A binder to this site on a NUDIX hydrolase domain-containing protein from Sinorhizobium has to handle mixed chemistry. A helix sets an aromatic ring among positive and negative charges, while the neighboring loops offer both greasy side chains and backbone groups that need hydrogen-bond partners. All structures and binding effects described here come from computation, and none has been measured in a laboratory.

The target sequence is: MSPDAQKVLIYATWRGSLLVFDEPDFPEIELQVPGGTIEPGESPEGAARREFFEETGLTLPDTATQFATRDFRYGKGDREICHRRHYFHVALEGEQRQT

The starting design is an antibody Fv with heavy-chain and light-chain variable domains: VH: DVQLQESGPSLVKPSQTLSLTCSVTGDSVSKHTWSWIRKFPGNRLEYMGYVSPPGITYYNPSLKSRISITRDTSKNQYYLDLNSVTTEDTATYYCANQPFGYWGQGTLVTVSA VL: DIVLTQSPATLSVTPGNSVSLSCRASQSIDTLLHWYQQKSHESPRLLIKYASKRESGIPSRFSGSGSGTDFTLSINSVETEDFGMYFCQQVYQYPITFGGGTKLEIK

The two are predicted to dock like this:
Amino acid sequence: MSPDAQKVLIYATWRGSLLVFDEPDFPEIELQVPGGTIEPGESPEGAARREFFEETGLTLPDTATQFATRDFRYGKGDREICHRRHYFHVALEGEQRQT
Amino acid sequence: DVQLQESGPSLVKPSQTLSLTCSVTGDSVSKHTWSWIRKFPGNRLEYMGYVSPPGITYYNPSLKSRISITRDTSKNQYYLDLNSVTTEDTATYYCANQPFGYWGQGTLVTVSA
Amino acid sequence: DIVLTQSPATLSVTPGNSVSLSCRASQSIDTLLHWYQQKSHESPRLLIKYASKRESGIPSRFSGSGSGTDFTLSINSVETEDFGMYFCQQVYQYPITFGGGTKLEIK
Repeated sequence: MSPDAQKVLIYATWRGSLLVFDEPDFPEIELQVPGGTIEPGESPEGAARREFFEETGLTLPDTATQFATRDFRYGKGDREICHRRHYFHVALEGEQRQT
Repeated sequence: DVQLQESGPSLVKPSQTLSLTCSVTGDSVSKHTWSWIRKFPGNRLEYMGYVSPPGITYYNPSLKSRISITRDTSKNQYYLDLNSVTTEDTATYYCANQPFGYWGQGTLVTVSA
Repeated sequence: DIVLTQSPATLSVTPGNSVSLSCRASQSIDTLLHWYQQKSHESPRLLIKYASKRESGIPSRFSGSGSGTDFTLSINSVETEDFGMYFCQQVYQYPITFGGGTKLEIK
């Protein structure tokens, strides 16, 4: 079964903390990890690099690994919507911090 | 609306430290990744480095240990320090966000005795 | 470092004609390439991000294509305000690098 959309989510950690962001146009929405929709002709890895750069301003290190793929299904009207989620993890250890 | 503005000296003597300020308005310096880029005479652009939340930095290896990028969230500014400059550091210096949608106007820094 | 080679170095064109500018990467960078315009005494202006996504406010006569190592910026029906320098930039890995530029000038 082909999904209706494919998404990437990137769980980037630094010193045990998870990198998150808010939605500036919708401040009531909870903090989220970097991610987004895979575009036509784009690999999950390519989408992860693009979304991570767009949302964090950082390139995704080569040590990043996809650790899961999971289909999420929900109803909308009389249709079933399927989103395929690709989950990536990277530890940002070794980056230099400043105050 | 986000705006970036560089400030600092236009003339620096060799062996001194080049220090520049980028003032950011319309967004918080603490929430995004901010970078310095320079353009040499002859139109060659060089990415110098960034500072990002939560204070992670990156410096182009071409600048070795001469570069420092810092920020002051209370003033909503971030800074470039480039030590031990030579005439080869003469360039127009730009501050910019990453992913590069907003750039400052640029400031020419001449390194000359 | 990823080297971006732009060609031609200079492109002379009569307004109203269409042109294509090339950027070639020394290794695959997927679609992680941006295009900029820079006019004299101005800061770079982001035109195209991620190879093909036009930035908000950029005229539709600008378009980008390519992936992997070969990328093209196309300007359909060049206007007099389009003359200046054009740079490509990879955002695939650090250090971020730029091409050497293509100068677009009036023929």

Residues are numbered sequentially along each chain, without an antibody numbering scheme. Each mutant is compared with the parent sequence, meaning the best design up to that point.

## Heavy-chain 33 and light-chain 50

What happens on changing heavy-chain threonine 33 to arginine and light-chain tyrosine 50 to asparagine? The mutant is predicted to bind more weakly, and the parent sequence stays. Heavy-chain Thr33 hydrogen-bonds to the backbone of target Thr56 and rests against Gly57. Light-chain Tyr50 lies across target Arg50, Phe53 and Glu54, hydrogen-bonding to the last. The mutant cannot be placed reliably, so its contacts are unknown, and either mutation could be responsible.

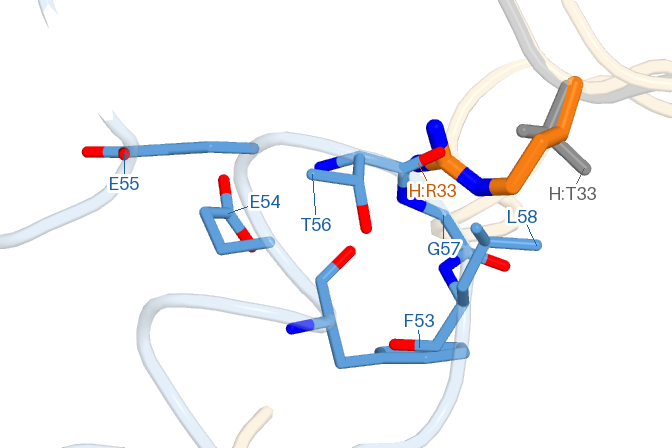
Heavy-chain threonine 33 to arginine, overlaid on the parent's pose near target Thr56 and Gly57, with the old side chain gray, the new one orange and target residues blue. These views use one predicted model apiece and draw its polar contacts as dashes; the discussion ignores those that don't recur across predictions.

## Isoleucine at heavy-chain 33

How does heavy-chain threonine 33 to isoleucine fare? Computed binding goes down, and threonine is retained. Isoleucine keeps the branched shape but has no hydroxyl to offer the backbone of target Thr56. Losing that bond is a plausible cause, though the mutant's pose is too uncertain to confirm it.

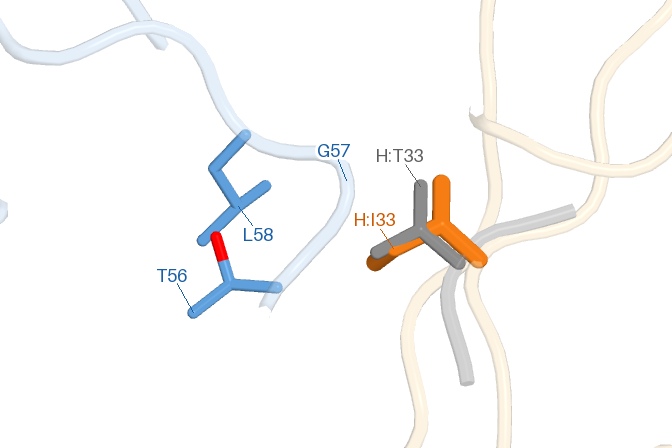
Heavy-chain threonine 33 to isoleucine, beside target Thr56, Gly57 and Leu58.

## Heavy-chain 54

What does heavy-chain proline 54 to threonine do? It is predicted to diminish binding and is dropped. The proline, in CDR-H2, sits against target Trp14, whereas the mutant has no dependable pose. Proline may help both by presenting a nonpolar ring to the indole and by stiffening its own loop.

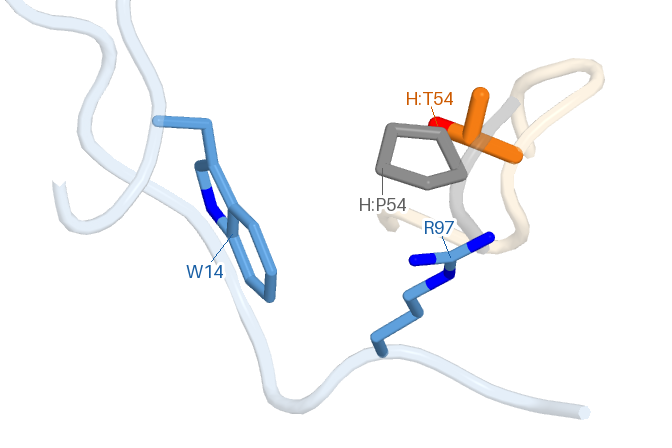
Heavy-chain proline 54 to threonine, with target Trp14 and Arg97.

## Heavy-chain 56 and light-chain 53

What follows from heavy-chain isoleucine 56 to methionine together with light-chain lysine 53 to arginine? This mutant is predicted to bind more tightly and becomes the parent sequence. Where isoleucine meets only target Trp14, the longer, flexible methionine also reaches Leu58, Leu92 and Gly94. The arginine preserves lysine's salt bridge to target Glu39 and now leans on Arg50, despite their shared charge. Broader packing could explain the gain, but the two contributions cannot be separated.

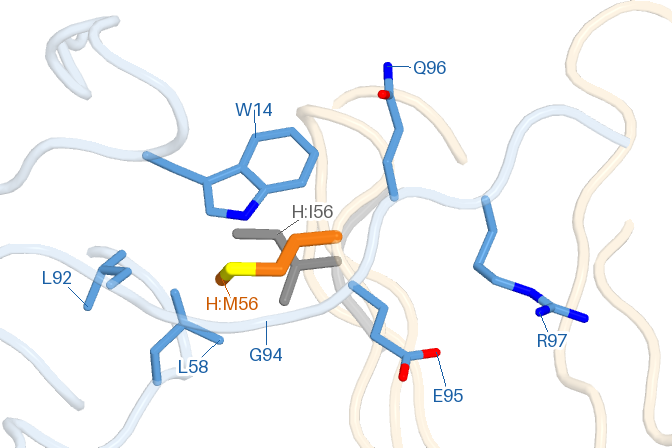
Heavy-chain isoleucine 56 to methionine, among target Trp14, Leu58, Leu92 and Gly94.

## Tyrosine at heavy-chain 33

What is the effect of heavy-chain threonine 33 to tyrosine? The mutant comes out far behind in the prediction and is discarded, with no trustworthy pose to inspect. Tyrosine has a hydroxyl, but at the far end of a bulky ring. Taken with the arginine and isoleucine mutants, this suggests that the backbone at target Thr56 and Gly57 suits a short polar partner.

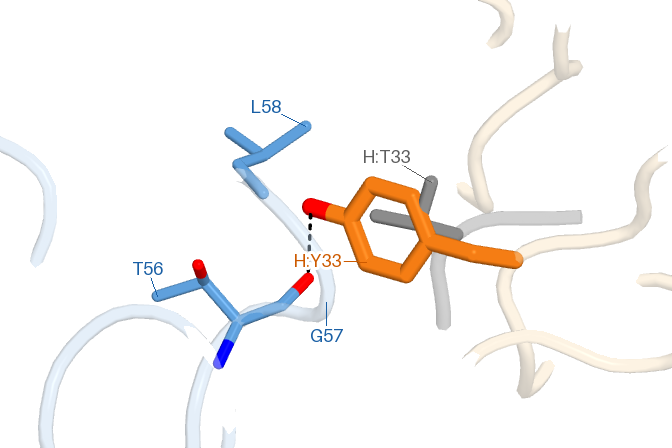
Heavy-chain threonine 33 to tyrosine, next to target Thr56, Gly57 and Leu58.

## Heavy-chain 59

Does heavy-chain tyrosine 59 to asparagine make a difference? Computed binding is about the same, so the parent sequence stands. The tyrosine has no lasting contact with the target, and asparagine only grazes Glu95 and Gln96. Elsewhere, light-chain Asp30 meets target Gly46 and light-chain Tyr92 gains a backbone hydrogen bond to target Arg49, without evident benefit.

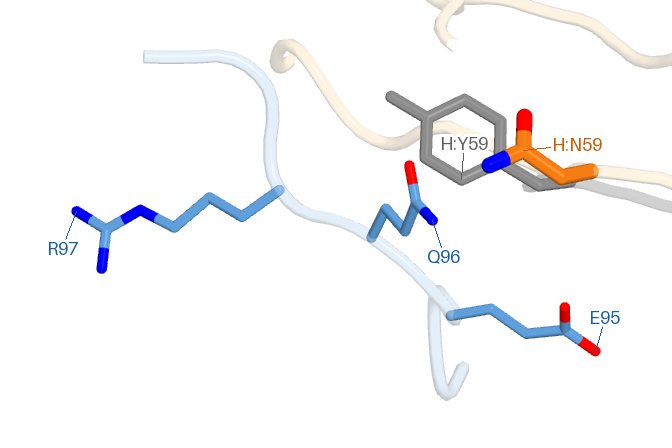
Heavy-chain tyrosine 59 to asparagine, near target Glu95, Gln96 and Arg97.

## Light-chain 53

How does light-chain arginine 53 to asparagine compare? The prediction is essentially level, and arginine stays. Asparagine gives up both the salt bridge to target Glu39 and the contact with Arg50, but also removes a positive charge from beside Arg50. The lost attraction and relieved repulsion may roughly cancel.

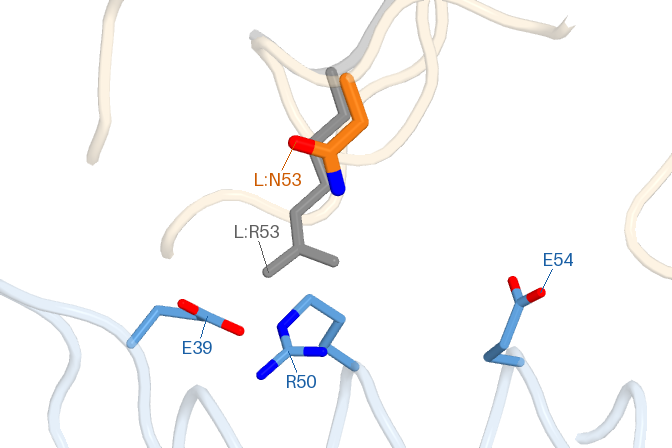
Light-chain arginine 53 to asparagine, with target Glu39, Arg50 and Glu54.

## Heavy-chain 52 and 100

What comes of heavy-chain serine 52 to glycine plus heavy-chain phenylalanine 100 to tyrosine? The pair is predicted to diminish binding and is not kept. Serine's faint touch on target Leu58 disappears, tyrosine meets target Phe53 as phenylalanine does, and light-chain Arg53 even gains a salt bridge to target Glu54. These contacts do not explain the decline. Glycine might loosen CDR-H2, or the added hydroxyl might be poorly accommodated.

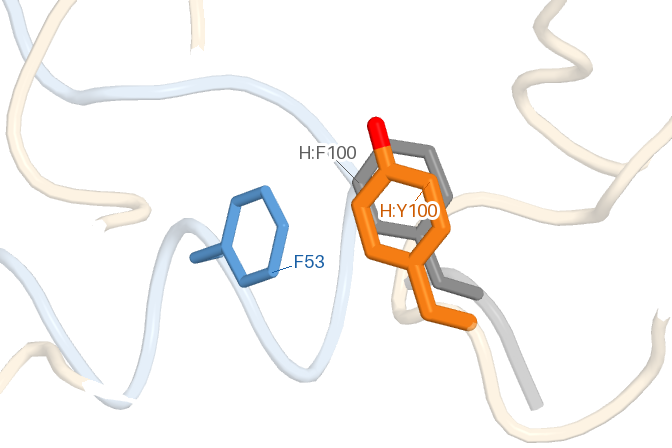
Heavy-chain phenylalanine 100 to tyrosine, against target Phe53.

## Light-chain 50

What happens with light-chain tyrosine 50 to threonine? The mutant is predicted to bind more weakly, so tyrosine remains. Its ring in CDR-L2 spans target Arg50, Phe53 and Glu54, with a hydrogen bond to the Glu54 backbone. Threonine is probably too short to cover this stretch of helix, although the mutant yields no reliable pose.

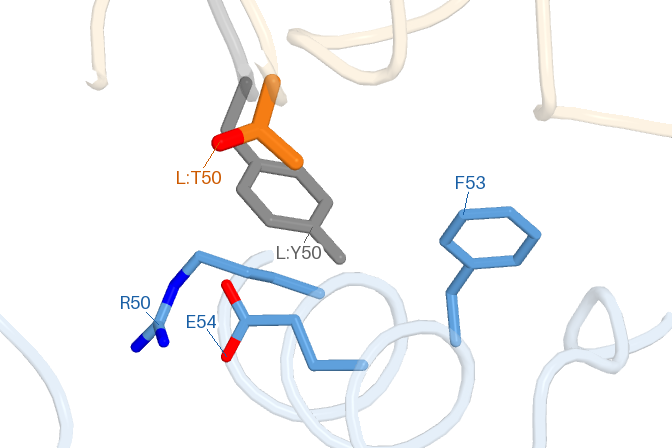
Light-chain tyrosine 50 to threonine, facing target Arg50, Phe53 and Glu54.

## Heavy-chain 59 and 99

What results from heavy-chain tyrosine 59 to asparagine combined with heavy-chain proline 99 to arginine? Predicted binding hardly moves, and neither is adopted. The asparagine merely brushes target Glu95. In CDR-H3, arginine trades proline's contact with target Phe53 for a salt bridge and a backbone hydrogen bond to Glu54. Neighboring heavy-chain Gln98 gains contact with target Thr56 but loses its hydrogen bond to Gly57, so the gains and losses may offset each other.

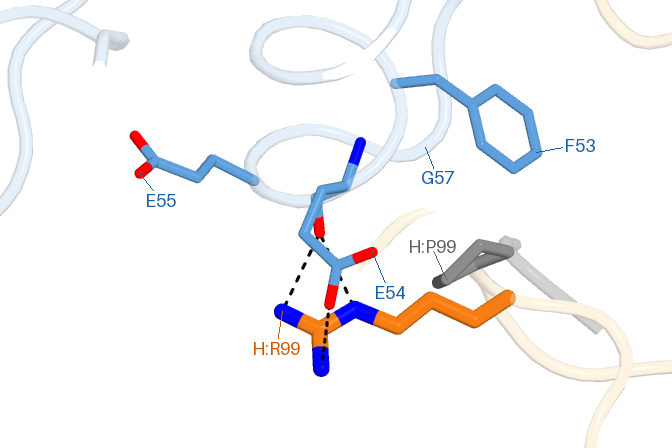
Heavy-chain proline 99 to arginine, near target Phe53, Glu54, Glu55 and Gly57.

## Light-chain 94

How does light-chain tyrosine 94 to aspartate fare? Computed binding goes up, and this mutant is the new parent sequence. Tyrosine rests on target Thr59 and bonds to its backbone, while aspartate hydrogen-bonds to the threonine's side chain. Light-chain Ile96 gains contacts with target Phe53 and Thr59, and light-chain Tyr92 gains a backbone hydrogen bond to target Arg49. The smaller residue may let CDR-L3 settle closer while still supplying a polar partner.

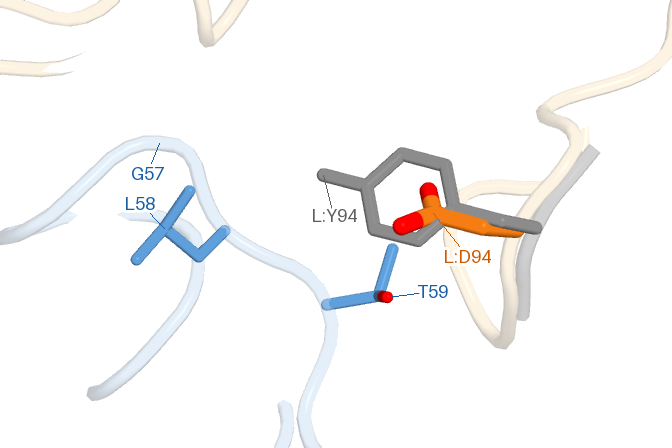
Light-chain tyrosine 94 to aspartate, beside target Gly57, Leu58 and Thr59.

## Heavy-chain 55

What does heavy-chain glycine 55 to methionine do? It leaves computed binding about where it is and is not carried forward. Glycine skims target Trp14 and the loop from Glu95 to Arg97, and methionine makes similarly marginal contacts. The added side chain apparently finds nothing to fill.

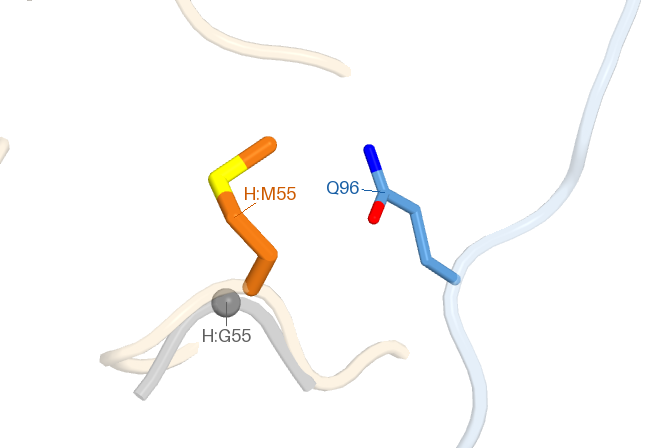
Heavy-chain glycine 55 to methionine, near target Gln96.

## Light-chain 32 and 50

What is the effect of light-chain leucine 32 to phenylalanine with light-chain tyrosine 50 to glutamine? The mutant comes out behind in the prediction and is set aside. Phenylalanine keeps leucine's contacts with target Arg49 and Arg50. Glutamine holds only Arg50, giving up Phe53 and the hydrogen bonds to Glu54, and the salt bridge from light-chain Lys49 to target Glu54 also goes. This fits the other replacements of the tyrosine, though the phenylalanine may share responsibility.

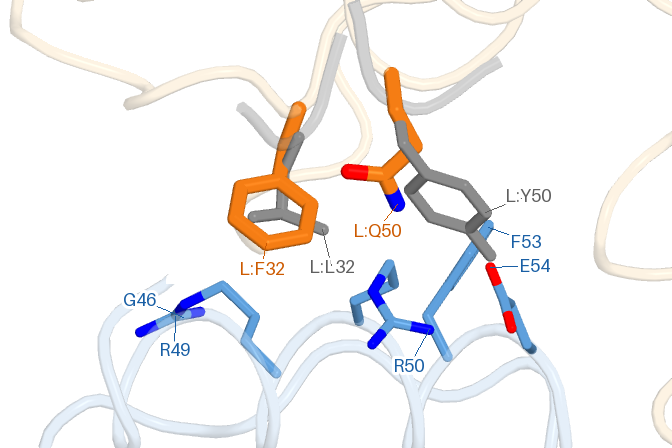
Light-chain tyrosine 50 to glutamine and leucine 32 to phenylalanine, along target Arg49, Arg50, Phe53 and Glu54.

## Heavy-chain 53

What follows from heavy-chain proline 53 to phenylalanine? It is predicted to boost binding and enters the parent sequence. Proline makes no steady contact, whereas the new ring reaches target Leu19 and Thr56, plausibly burying nonpolar surface that was unused. Heavy-chain Val51 and Arg71 also come against target Arg97, and light-chain Asp30 against target Gly46.

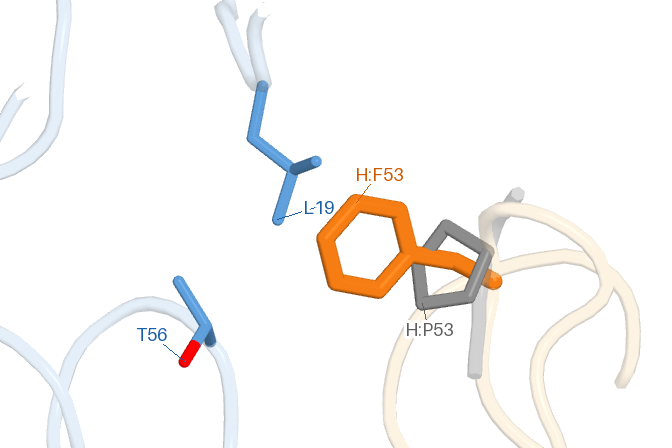
Heavy-chain proline 53 to phenylalanine, with target Leu19 and Thr56.

## Heavy-chain 99 and light-chain 93

How does heavy-chain proline 99 to alanine with light-chain glutamine 93 to arginine compare? The two designs are about even in the prediction, and the parent sequence stays. Alanine loses proline's contact with target Phe53, while arginine swaps a slight touch on target Thr59 for a salt bridge to Asp62. Heavy-chain Gln98 shifts its hydrogen bonding from target Gly57 to the Glu54 and Glu55 backbone, but light-chain Lys49 and Tyr50 each lose a polar link to target Glu54. These exchanges seem to balance.

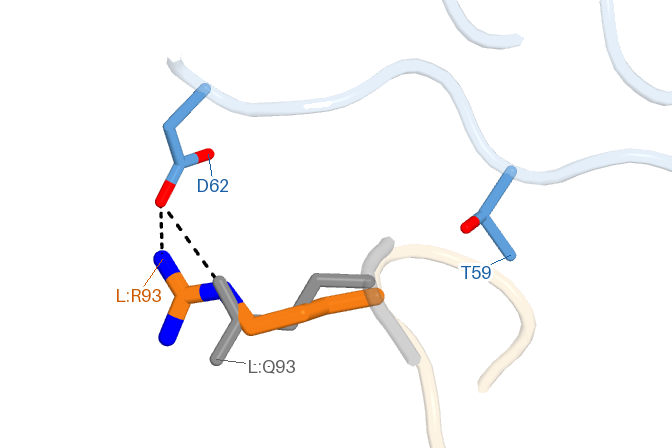
Light-chain glutamine 93 to arginine, near target Thr59 and Asp62.

## What the target wants

The best design overall carries heavy-chain proline 53 to phenylalanine and isoleucine 56 to methionine, with light-chain lysine 53 to arginine and tyrosine 94 to aspartate. It is predicted to bind far more tightly than the starting design, with moderate confidence in the modelled interface.

Its sequence is: VH: DVQLQESGPSLVKPSQTLSLTCSVTGDSVSKHTWSWIRKFPGNRLEYMGYVSFPGMTYYNPSLKSRISITRDTSKNQYYLDLNSVTTEDTATYYCANQPFGYWGQGTLVTVSA VL: DIVLTQSPATLSVTPGNSVSLSCRASQSIDTLLHWYQQKSHESPRLLIKYASRRESGIPSRFSGSGSGTDFTLSINSVETEDFGMYFCQQVYQDPITFGGGTKLEIK

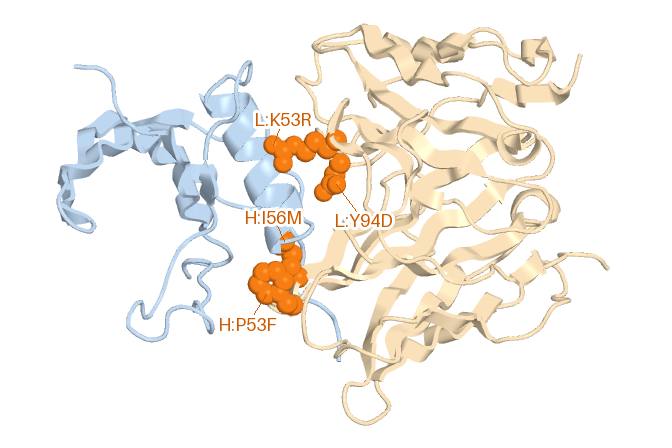
The final complex, with the target pale blue, the binder pale orange and side chains that differ from the start as orange spheres.

On the target's helix, the predictions favor a broad aromatic residue, light-chain Tyr50, across Arg50, Phe53 and Glu54, with heavy-chain Phe100 and light-chain Val91 adding nonpolar cover to target Phe53. In the loops, they favor short polar partners: heavy-chain Thr33 for the backbone of target Thr56, and light-chain Asp94 for target Thr59. CDR-H2 supplies the greasy contacts, with heavy-chain Phe53 at target Leu19, heavy-chain Pro54 at target Trp14, and heavy-chain Met56 among target Trp14, Leu58 and Leu92.

The predictions argue against larger residues at heavy-chain 33, smaller polar ones at light-chain 50, and threonine at heavy-chain 54. Changes at heavy-chain 55 and 59 make little difference, and mutants that add salt bridges to target Glu54 or Asp62 bring no net gain in computed binding.